Q: What is the target, and where on it does the binder sit?

A: It is a DUF4351 domain-containing protein from Massilia horti, possibly just one domain of it. The binder, a nanobody, is modelled against helices that mix hydrophobic and charged side chains.

Q: The target sequence is: MQDICSLERERNLPYISSFERKGREEGLREGRLKGKQEMLRDLLRRRFGELPPSAEKRLANASLDELTAWSIAVLEAKTLERVFASG

The starting nanobody, numbered sequentially like the target rather than by an antibody scheme, is: QVQLQESGGGLVQAGGSLRLSCAASGNVGSIDAGGWYRQAPGKEREFVAGIFSEFTFYADSVKGRFTISRDNAKNTVYLQMNSLKPEDTAVYYCAALFRGRTPTYWGQGTQVTVSS

Structure prediction before any mutation:
Amino acid sequence: MQDICSLERERNLPYISSFERKGREEGLREGRLKGKQEMLRDLLRRRFGELPPSAEKRLANASLDELTAWSIAVLEAKTLERVFASG
Amino acid sequence: QVQLQESGGGLVQAGGSLRLSCAASGNVGSIDAGGWYRQAPGKEREFVAGIFSEFTFYADSVKGRFTISRDNAKNTVYLQMNSLKPEDTAVYYCAALFRGRTPTYWGQGTQVTVSS
């Protein structure tokens, strides 16, 4: 996306486009997703040891809702499978 | 030996507040994850709130009324319970996962009774 002469750069401050705001919002959302993935991966490893590749794939592809459900389960679950079954 | 002890429970009138504490003792590292669960008579234990790293989680039934927090210097997790309802009556259990330890540790529970 190019703003002509908007010139105020880095100015281009007085004039924030909807594309810039949307990109910022998406970046924050992606950062929150990645942060929860990393947190949950650490907790799972502490509770259950090294994770099999299938678990790593599930974490990498998880939605925020899945990460939330699994995080809520990690303290109570007796096995790794029980954590993933909660999502 | 690691032990968790809940405190702060008791009898309170509806609309009131209580603050639960869960203190860890023994030779433990810092708390990686902490949570509160509750069990009413005849019901299964249910999740109430959790604090995992910098993330907090709440059951829908308590969202907006309960706040979980942590004091790492004291190895203690708190549950501030406001606007209490009779439906919140239960035994409240804390659970924690510590750095360098594998199992989840559980407290013995503290009774919270909310009268109308």

What are the outcomes based on?

A: Every structure and binding outcome here is computed, not measured. Each design mutates the baseline, the best nanobody so far, and is compared with it.

Q: Take G35->N + F55->N + T104->S. Binder G35 in CDR1 grazes target L75, F55 in CDR2 lies against target G35, K36 and M39, and T104 in CDR3 touches target L75 and hydrogen-bonds to its backbone. What happens?

A: The modelled interaction gets weaker. N35 rests against L75, and S104 keeps the hydrogen bond while reaching target R47. But N55 retains only M39, and binder F52 loses target S71 and L75 while gaining D42. Looser CDR2 packing may be the cost.

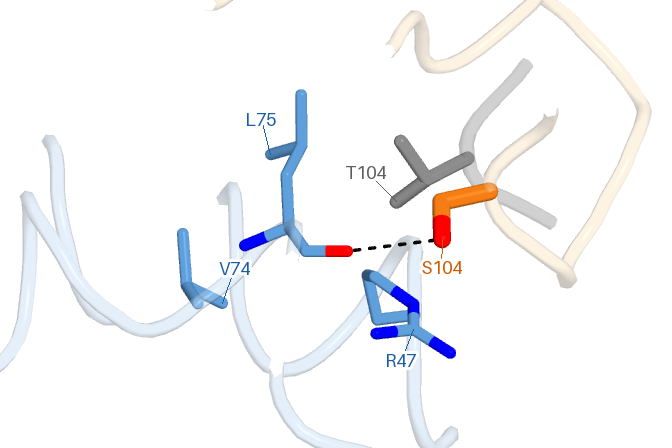
T104->S near target R47, V74 and L75, with the old side chain gray, the new one orange and target residues blue. Only one of the repeated predictions is pictured each time, with dashes for its possible hydrogen bonds; the text goes by what most predictions agree on, which may be fewer bonds.

Q: What about D32->N + F55->Y + L97->W? Binder D32 in CDR1 forms a salt bridge with target R46, F55 covers target G35, K36 and M39, and L97 in CDR3 leans on target R47.

A: This is predicted to impair binding severely. The model finds no reliable placement, so new contacts are unknown. Removing the salt bridge while enlarging two interface side chains may spoil the fit.

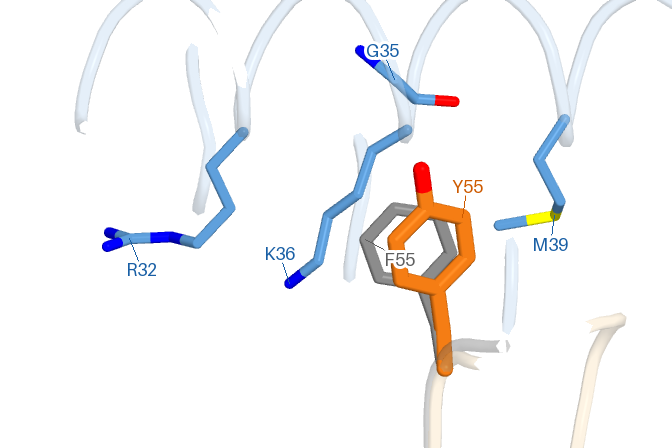
F55->Y, overlaid on the baseline pose, with target R32, G35, K36 and M39.

Q: And G34->K + R99->Q + T102->V? Binder G34 in CDR1 skims target L75. In CDR3, R99 sits near the like-charged target R46, and T102 touches target R47.

A: The predicted effect is strongly negative, and the pose is uncertain. Removing a repulsion should help in principle, but a long, charged lysine may fit poorly beside hydrophobic L75.

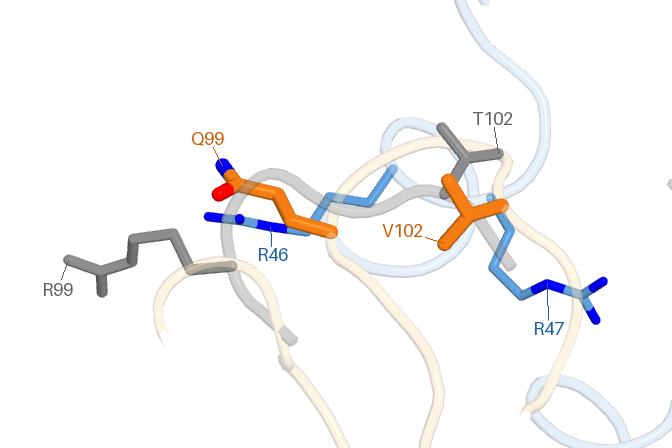
T102->V and R99->Q, overlaid on the baseline pose, with target R46 and R47.

Q: How does G34->L + F55->G + R99->G fare? These binder positions start out grazing target L75, covering target G35, K36 and M39, and facing target R46, respectively.

A: It is far less likely to bind, by the model, which cannot place it reliably. Leucine may crowd the space at 34, while two new glycines remove side chains and could loosen the loops.

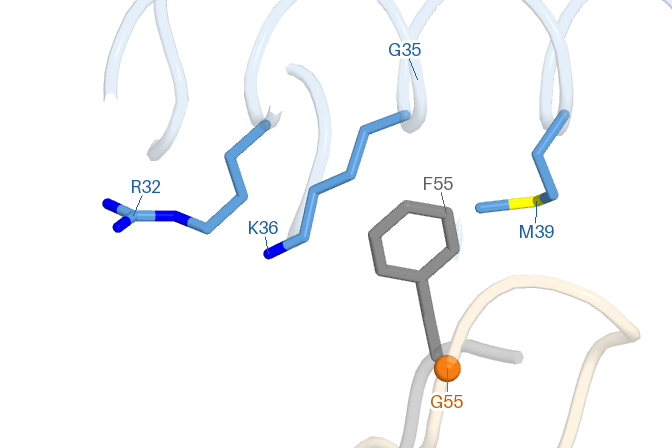
F55->G, overlaid on the baseline pose, with target R32, G35, K36 and M39.

Q: Consider F52->L + F57->S + T104->Y. In CDR2, F52 touches target M39, L43, S71 and L75, and F57 touches target K36, M39, T68, S71 and I72. Binder T104 holds target L75.

A: The modelled interaction gets much weaker, with no trustworthy pose. Replacing both rings probably strips away hydrophobic coverage, and tyrosine may be too large for the threonine's place.

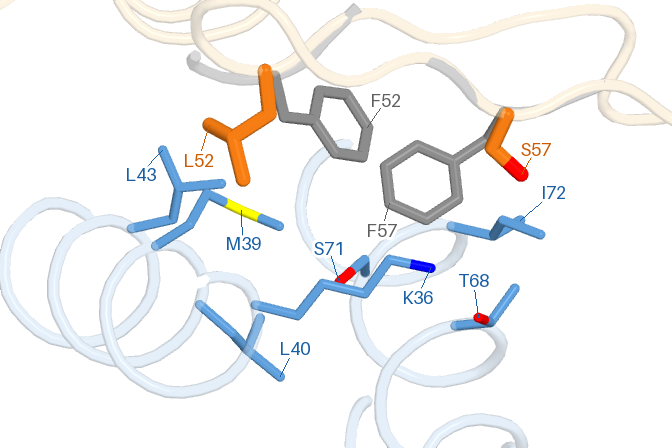
F52->L and F57->S, overlaid on the baseline pose, with target K36, M39, L40, L43, T68, S71 and I72.

Q: What does A33->I + F55->L + T104->S do? Binder A33 in CDR1 touches target L43, F55 spans target G35, K36 and M39, and T104 holds target L75.

A: It is predicted to diminish binding. I33 adds target S71, V74 and L75, and S104 adds a hydrogen bond to target R47. However, L55 keeps only K36, binder F52 loses L75, and binder F57 loses K36 and M39. The CDR2 losses may outweigh the gains.

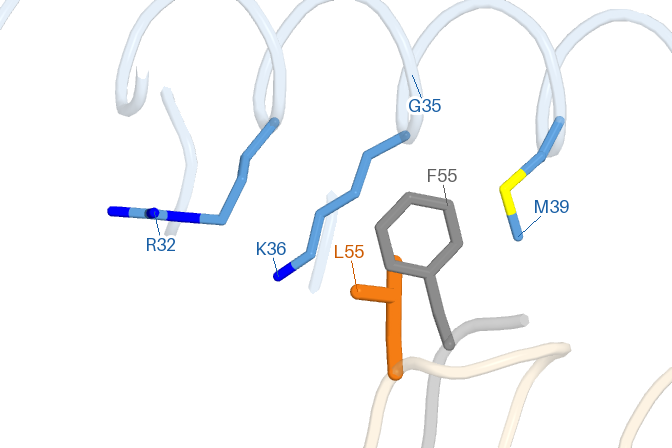
F55->L with target R32, G35, K36 and M39.

Q: Take D32->E + F55->K + R101->E. Binder D32 pairs with target R46, F55 lies on target G35, K36 and M39, and R101 in CDR3 just brushes R46.

A: The predicted effect is negative, and large. E32 keeps the salt bridge and E101 makes a backbone hydrogen bond to R46, but K55 touches only M39. Lysine may be unwelcome so near the positive target R32 and K36.

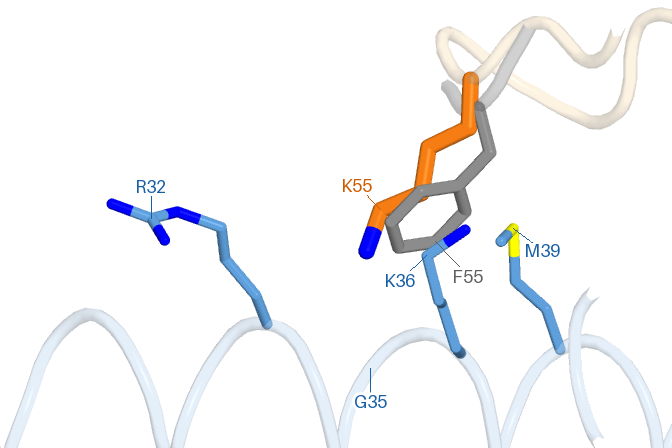
F55->K with target R32, G35, K36 and M39.

Q: What of D32->S + G34->Y + S53->R? Binder D32 pairs with target R46, while G34 and CDR2's S53 make only glancing contact with target L75 and M39, respectively.

A: This is predicted to diminish binding sharply, and its placement is unresolved. Two small residues become bulky, which may obstruct the approach, and serine cannot replace the salt bridge.

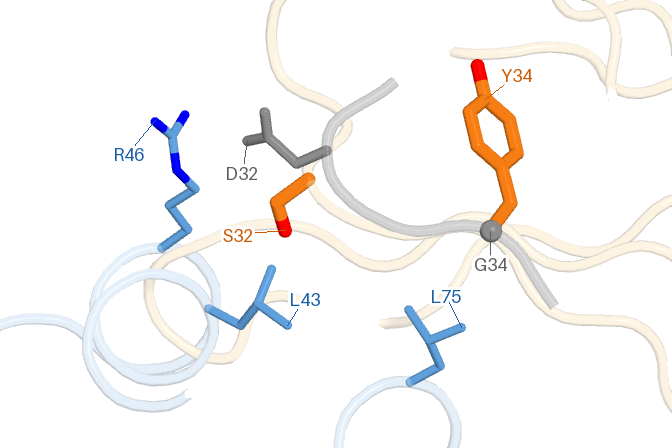
D32->S and G34->Y, overlaid on the baseline pose, with target L43, R46 and L75.

Q: And D32->Y + F57->Q + L97->W? Binder D32 pairs with target R46, F57 spans target K36, M39, T68, S71 and I72, and L97 meets target R47.

A: By the model, it is much less likely to bind, and no dependable pose emerges. Polar glutamine may suit the surface around I72 poorly. L97->W also appears in an earlier steep decline, though never alone.

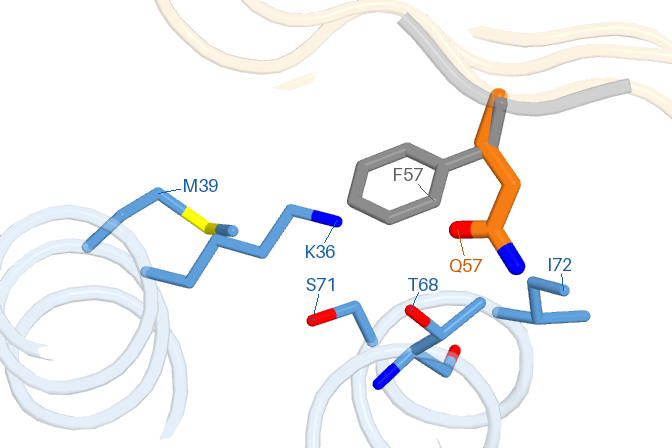
F57->Q, overlaid on the baseline pose, with target K36, M39, T68, S71 and I72.

Q: How about G35->A + F52->W + L97->D? Binder G35 skims target L75, F52 sits among target M39, L43, S71 and L75, and L97 rests on target R47.

A: The modelled interaction gets far weaker, leaving the pose in doubt. Tryptophan may overfill the space at 52. Aspartate could pair with R47 in principle, but gives up a hydrophobic side chain.

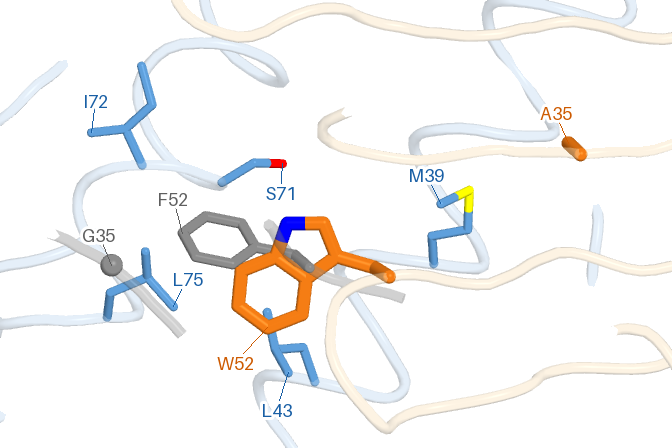
F52->W and G35->A with target M39, L43, S71, I72 and L75.

Q: Consider A33->V + G34->A + I51->W. Binder A33 touches target L43, G34 grazes target L75, and I51 in CDR2 has no consistent target contact.

A: This is predicted to improve binding, and it becomes the baseline. V33 reaches both L43 and L75, A34 still only grazes L75, and W51 makes no lasting contact. Valine plausibly fills a hydrophobic gap, though the other two mutations could help by shaping the loops.

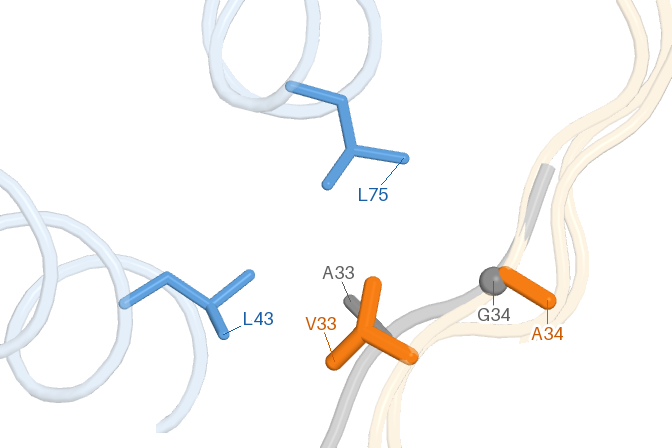
A33->V and G34->A with target L43 and L75.

Q: What happens with F55->D + F98->I + T102->P? Binder F55 lies on target G35, K36 and M39, F98 in CDR3 brushes target R46, and T102 touches target R47.

A: The predicted effect is heavily negative. D55 forms salt bridges with target R32 and K36, and I98 makes a backbone hydrogen bond to R46, but P102 hardly meets either R46 or R47. Binder Y37 loses its hydrogen bond to the target I72 backbone, and F52 loses target L75. Proline may distort CDR3, and the new charge pairs apparently cannot compensate.

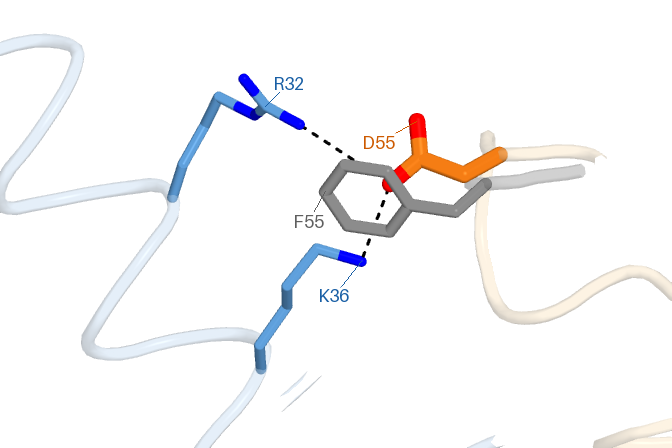
F55->D, with the old binder overlaid on the new pose, beside target R32 and K36.

Q: Take D32->W + F57->L + T102->S. Binder D32 pairs with target R46, F57 spans target K36, M39, T68, S71 and I72, and T102 touches target R47.

A: The modelled interaction gets stronger, so all three carry forward. W32 spreads over target M39, D42, L43 and R46, and S102 hydrogen-bonds to the R46 backbone. L57 keeps only T68, and binder F52 loses M39 and target L75. The broad indole ring may more than repay those losses and the salt bridge, although its effect is not isolated.

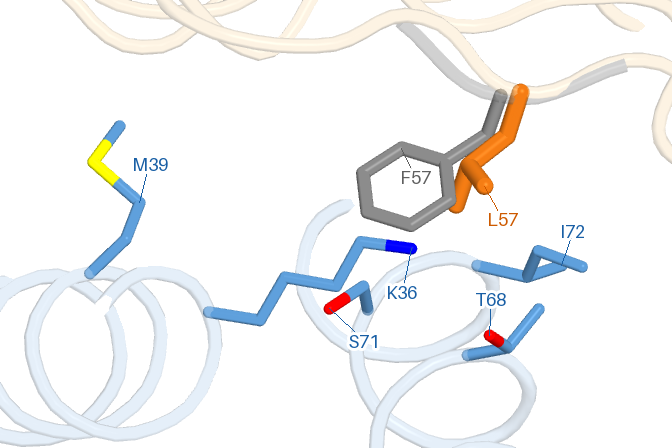
F57->L with target K36, M39, T68, S71 and I72.

Q: And V28->I + E54->G + F55->S? Binder V28 in CDR1 and E54 in CDR2 have no regular target contact, while F55 touches target K36 and M39.

A: This design is less likely to bind, by the model. None of the new residues holds a persistent contact, so the ring's packing seems to be lost with nothing in return.

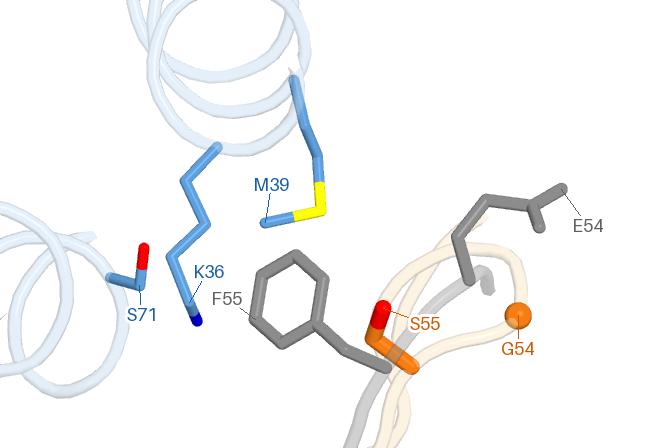
F55->S and E54->G with target K36, M39 and S71.

Q: What about G29->L + E54->G + F55->S? Binder G29 in CDR1 and E54 have no regular target contact, while F55 touches target K36 and M39.

A: It is predicted to boost binding and becomes the baseline. S55 hydrogen-bonds to K36 and touches target T68, and G54 grazes K36. Binder V33 shifts from target L43 to S71 and I72, and W32 leaves target R46. The previous design has the same CDR2 mutations, so the difference lies in G29->L versus V28->I. L29 makes no steady contact, so it may act by reshaping CDR1 and reseating the nanobody.

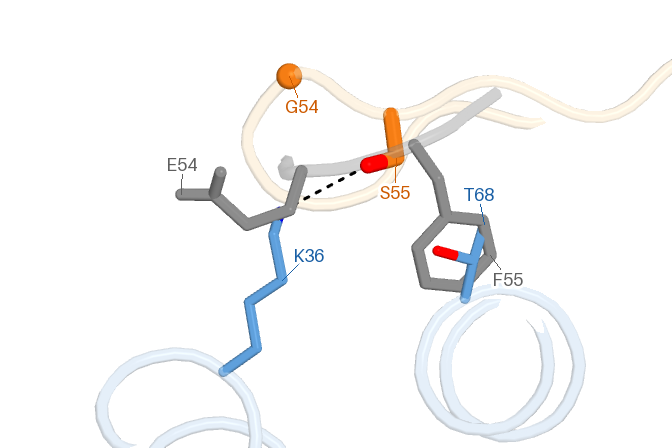
F55->S and E54->G, with the old binder overlaid on the new pose, beside target K36 and T68.

Q: Consider W32->E + F52->Y + S102->T. Binder W32 covers target M39, D42 and L43. F52 touches target K36, M39, L67 and S71, with a backbone hydrogen bond to K36. S102 hydrogen-bonds with target R46 and R47.

A: This is predicted to impair binding. E32 forms a salt bridge with R46, and Y52 hydrogen-bonds to the backbone of target K36 and L40 but loses L67. T102 merely rests on R47. The new polar contacts probably fail to replace tryptophan's coverage and serine's hydrogen bonds.

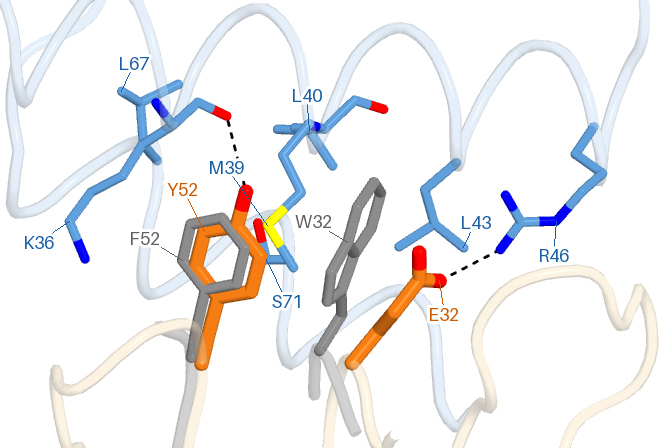
F52->Y and W32->E with target K36, M39, L40, L43, R46, L67 and S71.

Q: Which design is best overall?

A: The one carrying G29->L + D32->W + A33->V + G34->A + I51->W + E54->G + F55->S + F57->L + T102->S. It is far more likely to bind than the start, by the model, and its predicted interface is confident.

Its sequence is: QVQLQESGGGLVQAGGSLRLSCAASGNVLSIWVAGWYRQAPGKEREFVAGWFSGSTLYADSVKGRFTISRDNAKNTVYLQMNSLKPEDTAVYYCAALFRGRSPTYWGQGTQVTVSS

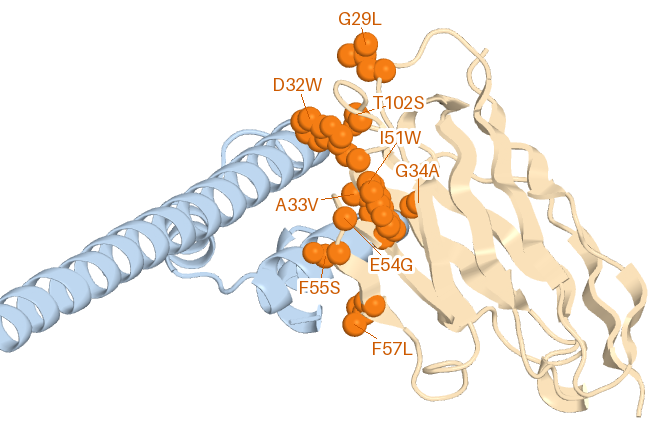
The whole final complex, with the target pale blue, the binder pale orange and side chains that differ from the start as orange spheres.

Q: What does this target want from a binder?

A: The predictions favor hydrophobic coverage of the helices. Binder W32 covers target M39, D42 and L43, V33 meets S71, I72 and L75, and F52 meets K36, M39, L67 and S71. Binder L57 lies on target A69 and I72, and L97 on L43, V74 and L75.

Small polar residues suit the basic side chains nearby: binder S53 and S55 hydrogen-bond with target K36, S102 with R46 and R47, and T104 with R47 and the L75 backbone. Serine at 55 appears in an improvement only alongside L29. The framework contributes too, with binder F47 on target I72, Y37 and W106 against target E76, and R45 forming a salt bridge to E76.

The predictions disfavor designs with bulky residues at binder position 34, replacements for F52 or L97, polar residues at 57, or charges at 55. These mutations all come in combinations, so each warning is tentative, but new salt bridges never accompany a predicted improvement here.